# Side-chain replacements in a minibinder against an SMI1/KNR4 family protein

The site on this SMI1/KNR4 family protein from Bacilli posed a mixed chemical problem. Nonpolar and aromatic side chains lay among many aspartates and glutamates, whose charges are costly to remove from water.

Target sequence: MWMNFISKISEIEEKYGDSVNSGVPNTVFSALMKKHNVWPNNEVMGDYKRFLSQVNGIDFNGFILYGISQKTNPDIIDEDVYDIFEMNIIWHEESSNNSYFFLGESGMSWYVYDTFDRVYKELDLPSGDLVNKYSTLDDLLESVLKTALN

Starting 77-residue helical minibinder: YRIAKKRRKVARLRSLLALLLEMRERRRAAREARGGEGDEEEEEKEEQIEEAIESIARKLTKAVEQLPELLREAAAQ

The predicted pose of the binder on its target:
């Protein structure tokens, strides 16, 4: 499962004197859950919570998975994290993106949840063309993190 | 590794900042075309863009300041 890939990334980071962010504390999750209108649905919110419980975002080998920054919750001390809500504001400036909930990016792709199709996708950056579909966040994360470790 | 990673972060943050500045300019030009008055929703969007500019600019400044420290550490070995 993708959690093994997080452990591998952590080992590589530590080898070079760096580290991955710790998981987001439960107290932060309580505040996030109160923001009812920022989540696509309860399943996506719950699945993303599981990711955040392991690591507050990833920035590895050009692959970025968003996390929670001080902008969203002042108790967060991580500074090298792209805030998921801030990044969605940025990407939603282009109206064709409004149906997506953005989870991450690389130099070639966006990683999103499509609220109309109710499925996770990899989209070509910048065209928005479909590259891959995934039925669960776990499948998306496994694909992204496996590629980042290549 | 750490130096290369920080340089990628600086490059990414510069690109985001440039994009945000373009977004702000497009909204300013659109407001002028409408005669200068925006509604509450438009003002909220403009505020969100300004906050993002400030946030990304702070991250960029910090990343740029960290590069000399990493270079000094590498040279000390």
């Amino acid at each position: 499962m993708w959690m093994n890939f997080i452990s591998k990334i952590s080992e590589i980071e530590e080898k070079y004197g760096d580290s991955v962010n710790s998981g987001v504390p439960n107290t932060v999750f309580s505040a996030l859950m109160k923001k009812h209108n920022v989540w696509p649905n309860n399943e996506v919110m719950g699945d993303y919570k599981r990711f955040l419980s392991q690591v507050n975002g990833i920035d590895f080998n050009g692959f970025i998975l968003y996390g929670i920054s001080q902008k969203t919750n002042p108790d967060i001390i991580d500074e090298d994290v792209y805030d998921i809500f801030e990044m969605n504001i940025i990407w939603h400036e282009e109206s064709s993106n409004n149906s997506y909930f953005f989870l991450g990016e690389s130099g070639m792709s966006w990683y999103v949840y499509d609220t109309f199709d109710r499925v996770y996708k990899e989209l070509d950056l910048p065209s928005g063309d479909l590259v891959n579909k995934y039925s669960t966040l776990d499948d998306l994360l496994e694909s992204v993190l496996k590629t980042a470790l290549n | 590794y750490r130096i290369a990673k920080k340089r990628r972060k600086v490059a990414r943050l510069r690109s985001l900042l440039a994009l945000l500045l373009e977004m702000r300019e497009r909204r300013r030009a659109a407001r002028e075309a409408r005669g200068g008055e925006g509604d509450e929703e438009e003002e909220e969007k403009e505020e969100q863009i300004e906050e993002a500019i400030e946030s990304i600019a702070r991250k960029l400044t910090k990343a740029v300041e960290q590069l000399p420290e990493l270079l000094r550490e590498a040279a000390a070995q």

All structures and outcomes were computed, so each verdict reflected a modelled interface rather than an experiment. Each design was made from, and compared with, the best so far, called the working design. Residues belong to the binder unless marked as the target's.

## R2L/K9R

In helix 1, Arg2 lay against target Tyr16 and Gly17, and Lys9 against target Asp80. Predicted affinity was essentially unchanged, and neither replacement was kept. Leu2 touched target Asp18, while Arg9 added a salt bridge to target Asp80, with no evident net benefit.

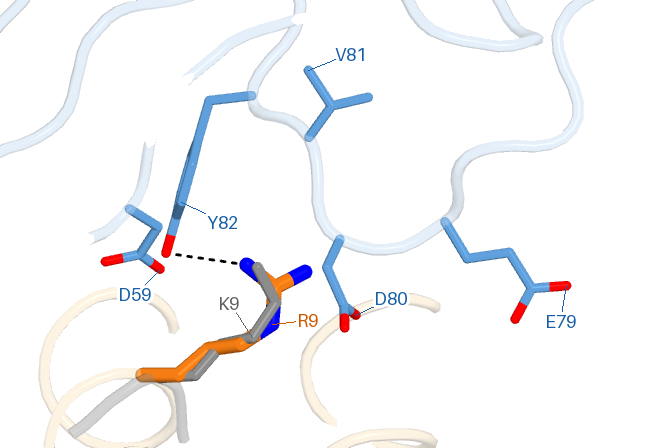
K9R, with the old side chain gray, the new one orange, and target residues including Asp80 blue. These views use one predicted model apiece and draw its polar contacts as dashes; only those that persist from model to model count as bonds in the text.

## R27N/Q48I

Arg27 in helix 1 formed a salt bridge with target Glu93, and Gln48 in helix 2 touched target Ile89. The pair was predicted to weaken binding and was dropped. Ile48 preserved its contact but Asn27 had no stable partner, suggesting that the lost charge pair mattered.

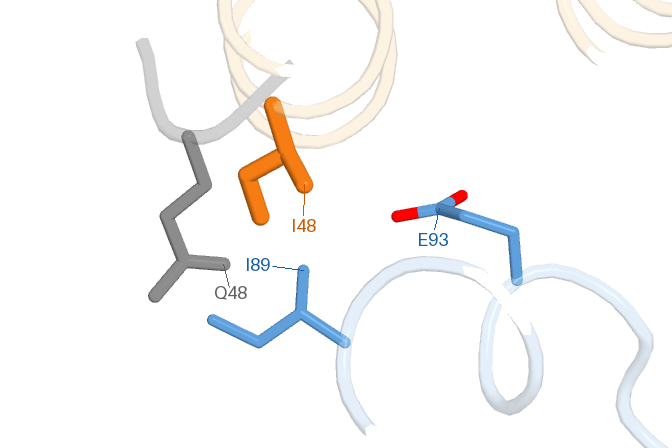
Q48I beside target Ile89 and Glu93.

## K9R/M23Q

Lys9 touched target Asp80, while Met23, further along helix 1, rested on target Ile90 and Glu93. Predicted affinity stayed about level, leaving the working design in place. Arg9 gained a salt bridge and hydrogen bonds around target Asp80, and Gln23 hydrogen-bonded to the target Ile90 backbone. These gains may have offset lost nonpolar packing.

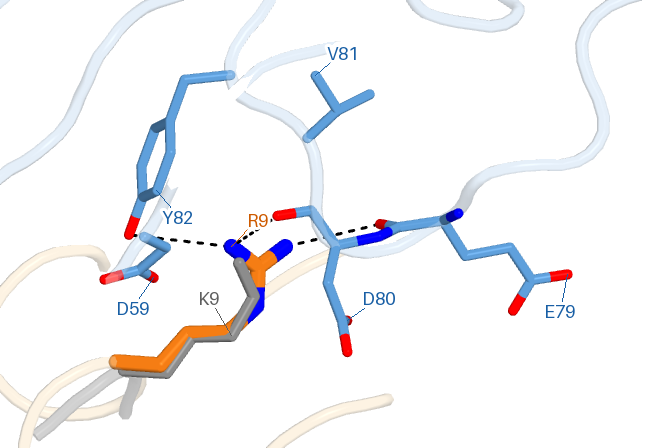
K9R with target Glu79, Asp80 and Tyr82.

## K9R/L19M/K62R

Lys9 contacted target Asp80, Leu19 met target Trp91, and Lys62 in helix 2 paired with target Glu79. Predicted affinity was higher, and this became the working design. Met19 and Arg62 kept the same partners, while Arg9 bridged to target Asp80 and bonded to the neighbouring backbone. Since K9R had appeared in two neutral designs, the gain probably involved its companions.

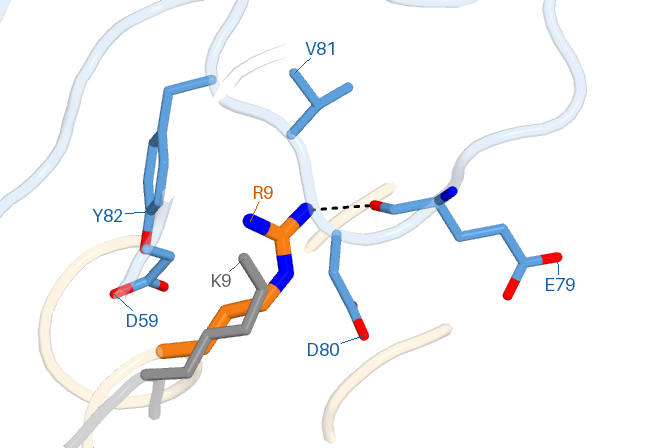
K9R at the target loop containing Glu79 and Asp80.

## K6N/I49N

Lys6 formed a salt bridge with target Asp80, and Ile49 in helix 2 grazed target Glu93. The design was rejected for much lower predicted affinity. Asn49 hydrogen-bonded to that glutamate, but Asn6 disengaged. Losing the charge pair, or nonpolar support within the binder, could have been responsible.

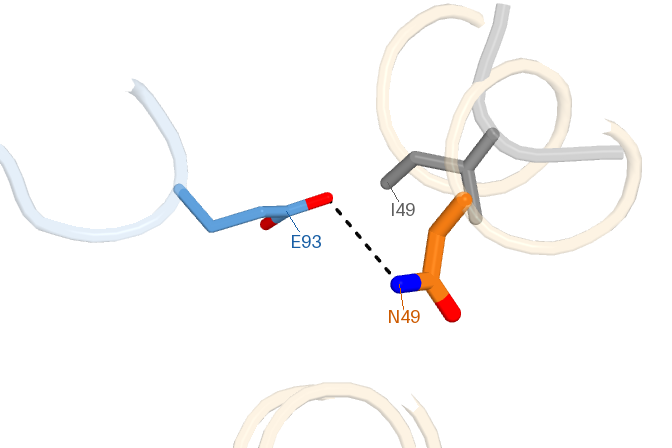
I49N near target Glu93.

## Y1W/I49Y/R62N

The terminal Tyr1 touched target Tyr16 and hydrogen-bonded to target Glu13, Ile49 skirted target Glu93, and Arg62 paired with target Glu79. These replacements were predicted to weaken binding and were discarded. Trp1 reached target Ile12, Tyr16 and Phe60, and Tyr49 engaged target Ile89 and Glu93. The added packing apparently failed to repay lost polar interactions, including the salt bridges of Arg62 and Arg26.

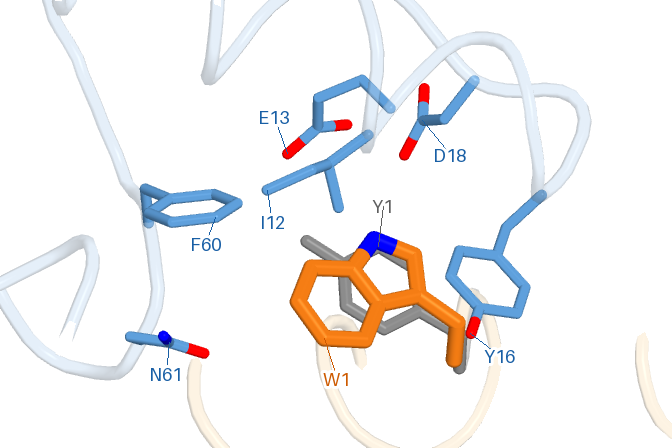
Y1W among target Ile12, Glu13, Tyr16 and Phe60.

## R2G/M19R/S55N

Arg2 bonded to the target Gly17 backbone, Met19 touched target Trp91, and Ser55 in helix 2 contacted target Lys71 and Glu86. Predicted affinity was lower, so the working design stood. Arg19 still met the tryptophan and Asn55 the glutamate, but Gly2 made no lasting contact, and Lys6 and Arg26 lost their salt bridges. Glycine may also have loosened the start of helix 1.

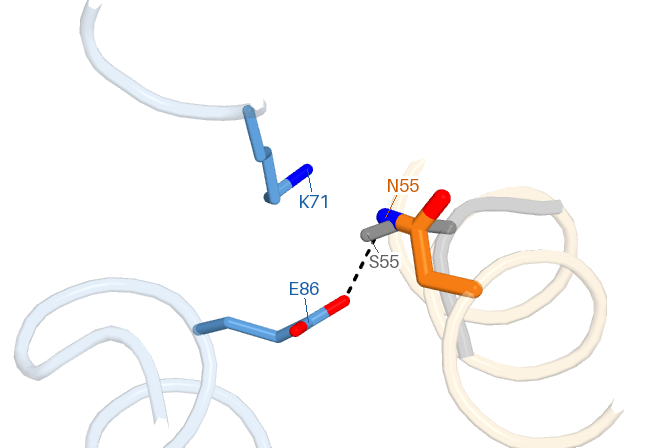
S55N with target Lys71 and Glu86.

## R26L/K59R/R62V

Arg26, Lys59 and Arg62 paired with target Glu93, Glu86 and Glu79, respectively. Replacing them was predicted to weaken binding, and all three were left as before. Leu26 and Val62 lost contact, while Arg59 kept only a hydrogen bond to target Ser69. Poorer charge complementarity was the likely cause.

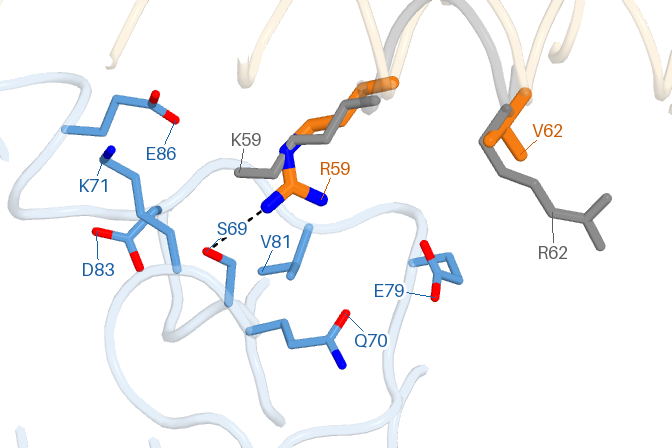
K59R/R62V with target Ser69, Glu79 and Glu86.

## R12K/R27H

In helix 1, Arg12 touched target Tyr82 and bridged to target Glu105 on a strand, while Arg27 paired with target Glu93. Predicted affinity was higher, and both replacements were carried forward. Lys12 retained those contacts, His27 hydrogen-bonded to target Glu93, and Met23 regained target Ile90. The smaller side chains may have let the helix settle more closely.

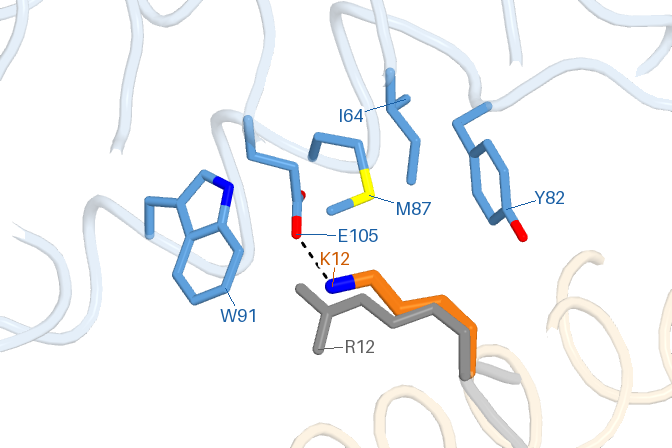
R12K beside target Tyr82 and Glu105.

## K12Y/M23Q/I56F

Lys12 contacted target Tyr82 and Glu105, Met23 covered target Ile89, Ile90 and Glu93, and Ile56 in helix 2 brushed target Glu86. The combination was predicted to weaken binding greatly and was dropped. Both new rings made additional contacts, but Gln23 traded nonpolar packing for a backbone hydrogen bond, and Lys59 lost target Ser69 and Glu86. Those losses may have dominated, although no replacement was isolated.

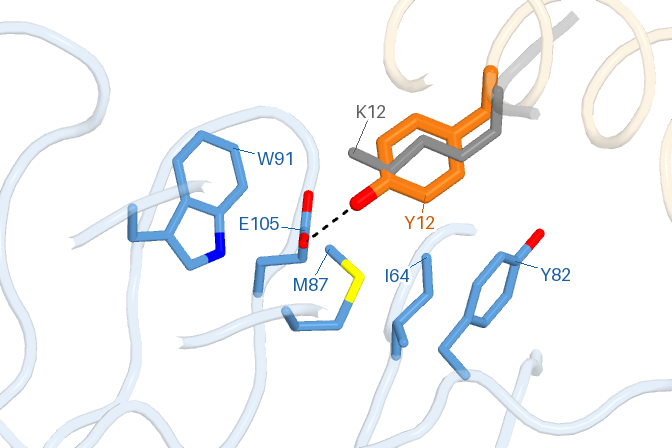
K12Y among target Ile64, Tyr82 and Glu105.

## Y1A/K12E/K45R

Tyr1 engaged target Glu13 and Tyr16, Lys12 paired with target Glu105, and Lys45 in helix 2 scarcely reached target His92 and Glu93. With higher predicted affinity, this became the working design. Arg45 bridged to target Glu93 and bonded to the target Ile89 backbone. That plausibly outweighed the reduced contact of Ala1 and the like charges of Glu12 and target Glu105.

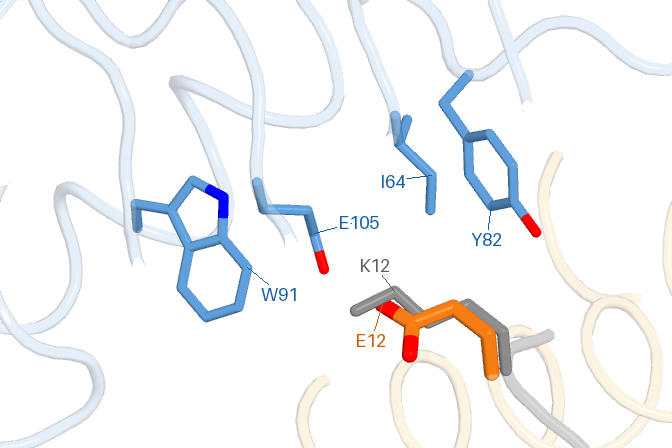
K12E near target Tyr82 and Glu105.

## E51D/I56H

In helix 2, Glu51 lightly touched target Lys71, and Ile56 rested on target Glu86. Predicted affinity was far lower, and neither replacement was retained. Asp51 paired with the lysine and His56 still met the glutamate, but Arg9, Ser55 and Lys59 lost contacts. These modest shifts did not readily explain so large a decline.

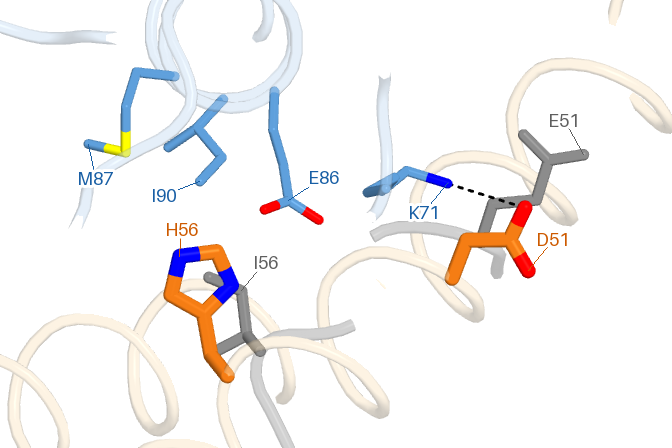
E51D/I56H with target Lys71, Glu86, Met87 and Ile90.

## A1Y/E12Y/M23Q

Ala1 touched target Tyr16, Glu12 lay by target Tyr82 and Glu105, and Met23 met target Glu93. Together the replacements were predicted to weaken binding sharply, and they were set aside. Tyr1 and Tyr12 hydrogen-bonded to target Glu13 and Glu105, respectively, and Gln23 kept its neighbour, so the contacts offered little explanation. M23Q was common to two large declines but also a neutral design, implying that any penalty depended on context.

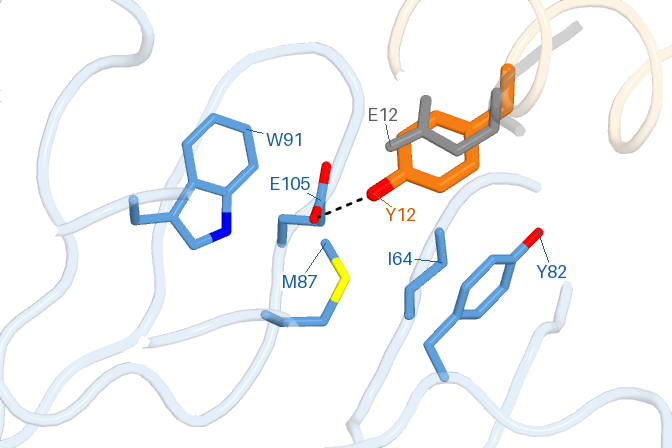
E12Y with target Ile64, Tyr82 and Glu105.

## E12Y/I56F

Glu12 still touched target Tyr82 close to the acidic target Glu105, and Ile56 contacted target Glu86. This pair was predicted to strengthen binding and was adopted. Tyr12 lay against target Ile64 and Tyr82 and hydrogen-bonded to target Glu105, while Phe56 extended to target Met87 and Ile90. Relieved repulsion and broader nonpolar burial probably helped. Both rings had fared poorly alongside Gln23, which pointed toward keeping Met23, although positions 1 and 45 also differed.

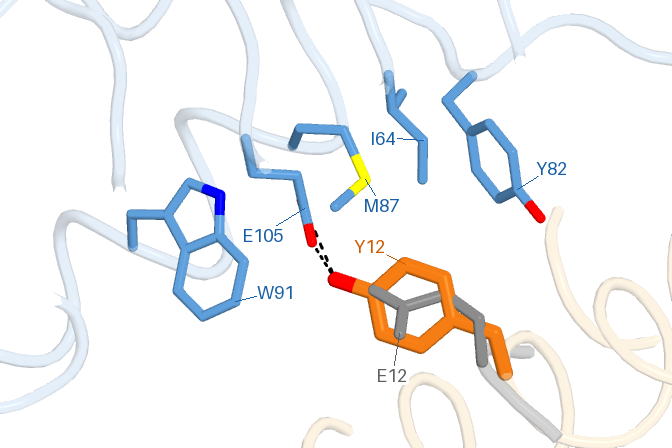
E12Y beside target Ile64, Tyr82, Met87 and Glu105.

## K5I/L16Q/I49S

Lys5 bridged to target Glu13 and Asp18, Leu16 sat among target Tyr82, Met87 and Ile90, and Ile49 grazed target Glu93. Predicted affinity was much lower, and the design was rejected. The binder could not be placed reliably, leaving its new contacts unknown. Removing both a charged anchor and central nonpolar packing was a plausible cause.

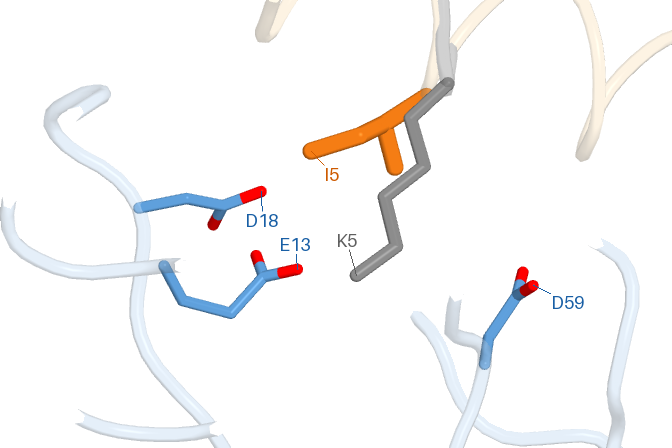
K5I, superimposed on the working design's pose, with target Glu13, Asp18 and Asp59.

## K6Y/L20F

In helix 1, Lys6 paired with target Asp80 and Leu20 rested on target Ile90. These aromatic replacements were predicted to weaken binding severely and were not kept. No dependable binding geometry emerged, so a lost salt bridge and crowding by Phe20 remained conjectures.

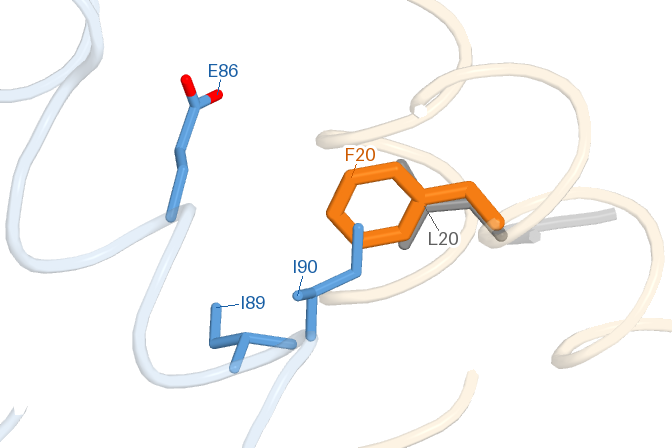
L20F near target Glu86, Ile89 and Ile90.

## R26Y/R62H

Arg26 and Arg62 formed salt bridges with target Glu93 and Glu79, respectively. Predicted affinity was lower, and the arginines stayed. Tyr26 made only marginal contact, while His62 hydrogen-bonded to its glutamate. Largely neutral side chains probably complemented these acids less well.

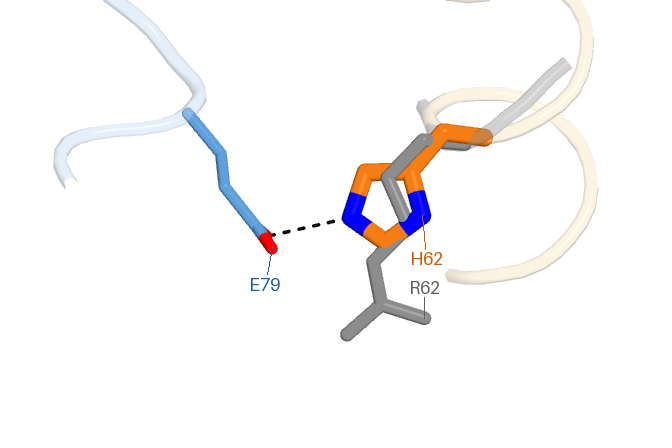
R62H beside target Glu79.

## The resulting design and the preferences of the site

The best design overall came from the E12Y/I56F step and carried Y1A/K9R/R12Y/L19M/R27H/K45R/I56F/K62R relative to the start. Its predicted affinity was far higher, and its interface was modelled with confidence.

Final sequence: ARIAKKRRRVAYLRSLLAMLLEMRERHRAAREARGGEGDEEEEEREEQIEEAIESFARKLTRAVEQLPELLREAAAQ

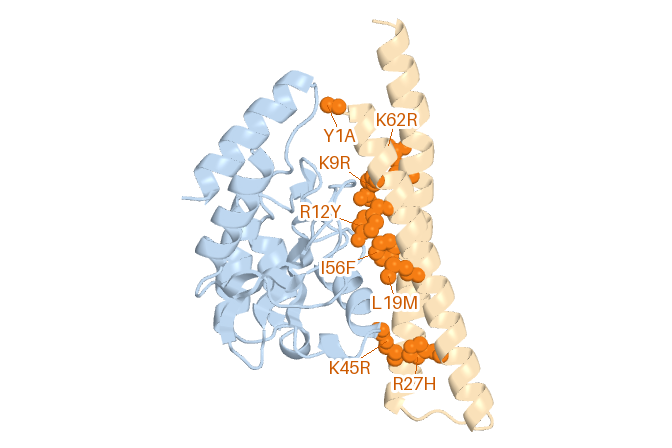
The final complex, with the target pale blue, the binder pale orange, and side chains differing from the start as orange spheres.

The predictions favored a nonpolar centre, with Leu16, Met19, Leu20, Met23 and Phe56 covering target Tyr82, Met87, Ile90 and Trp91. Beside it, Tyr12 combined ring packing with a hydrogen bond, although improved designs had also carried either charge there.

Around this centre they favored basic side chains facing acids: Lys5 at target Glu13 and Asp18, Lys6 and Arg9 at target Asp80, Arg26 and Arg45 at target Glu93, Lys59 at target Glu86, and Arg62 at target Glu79. Hydrogen-bonding residues sufficed at positions 27 and 55.

They disfavored designs that removed the charge at 5, 6, 26 or 62, enlarged Leu20, replaced Ile49, or put polar residues at 16, 19, 56 and, usually, 23. Because every design combined replacements, these preferences were firmer as a pattern than at any single position.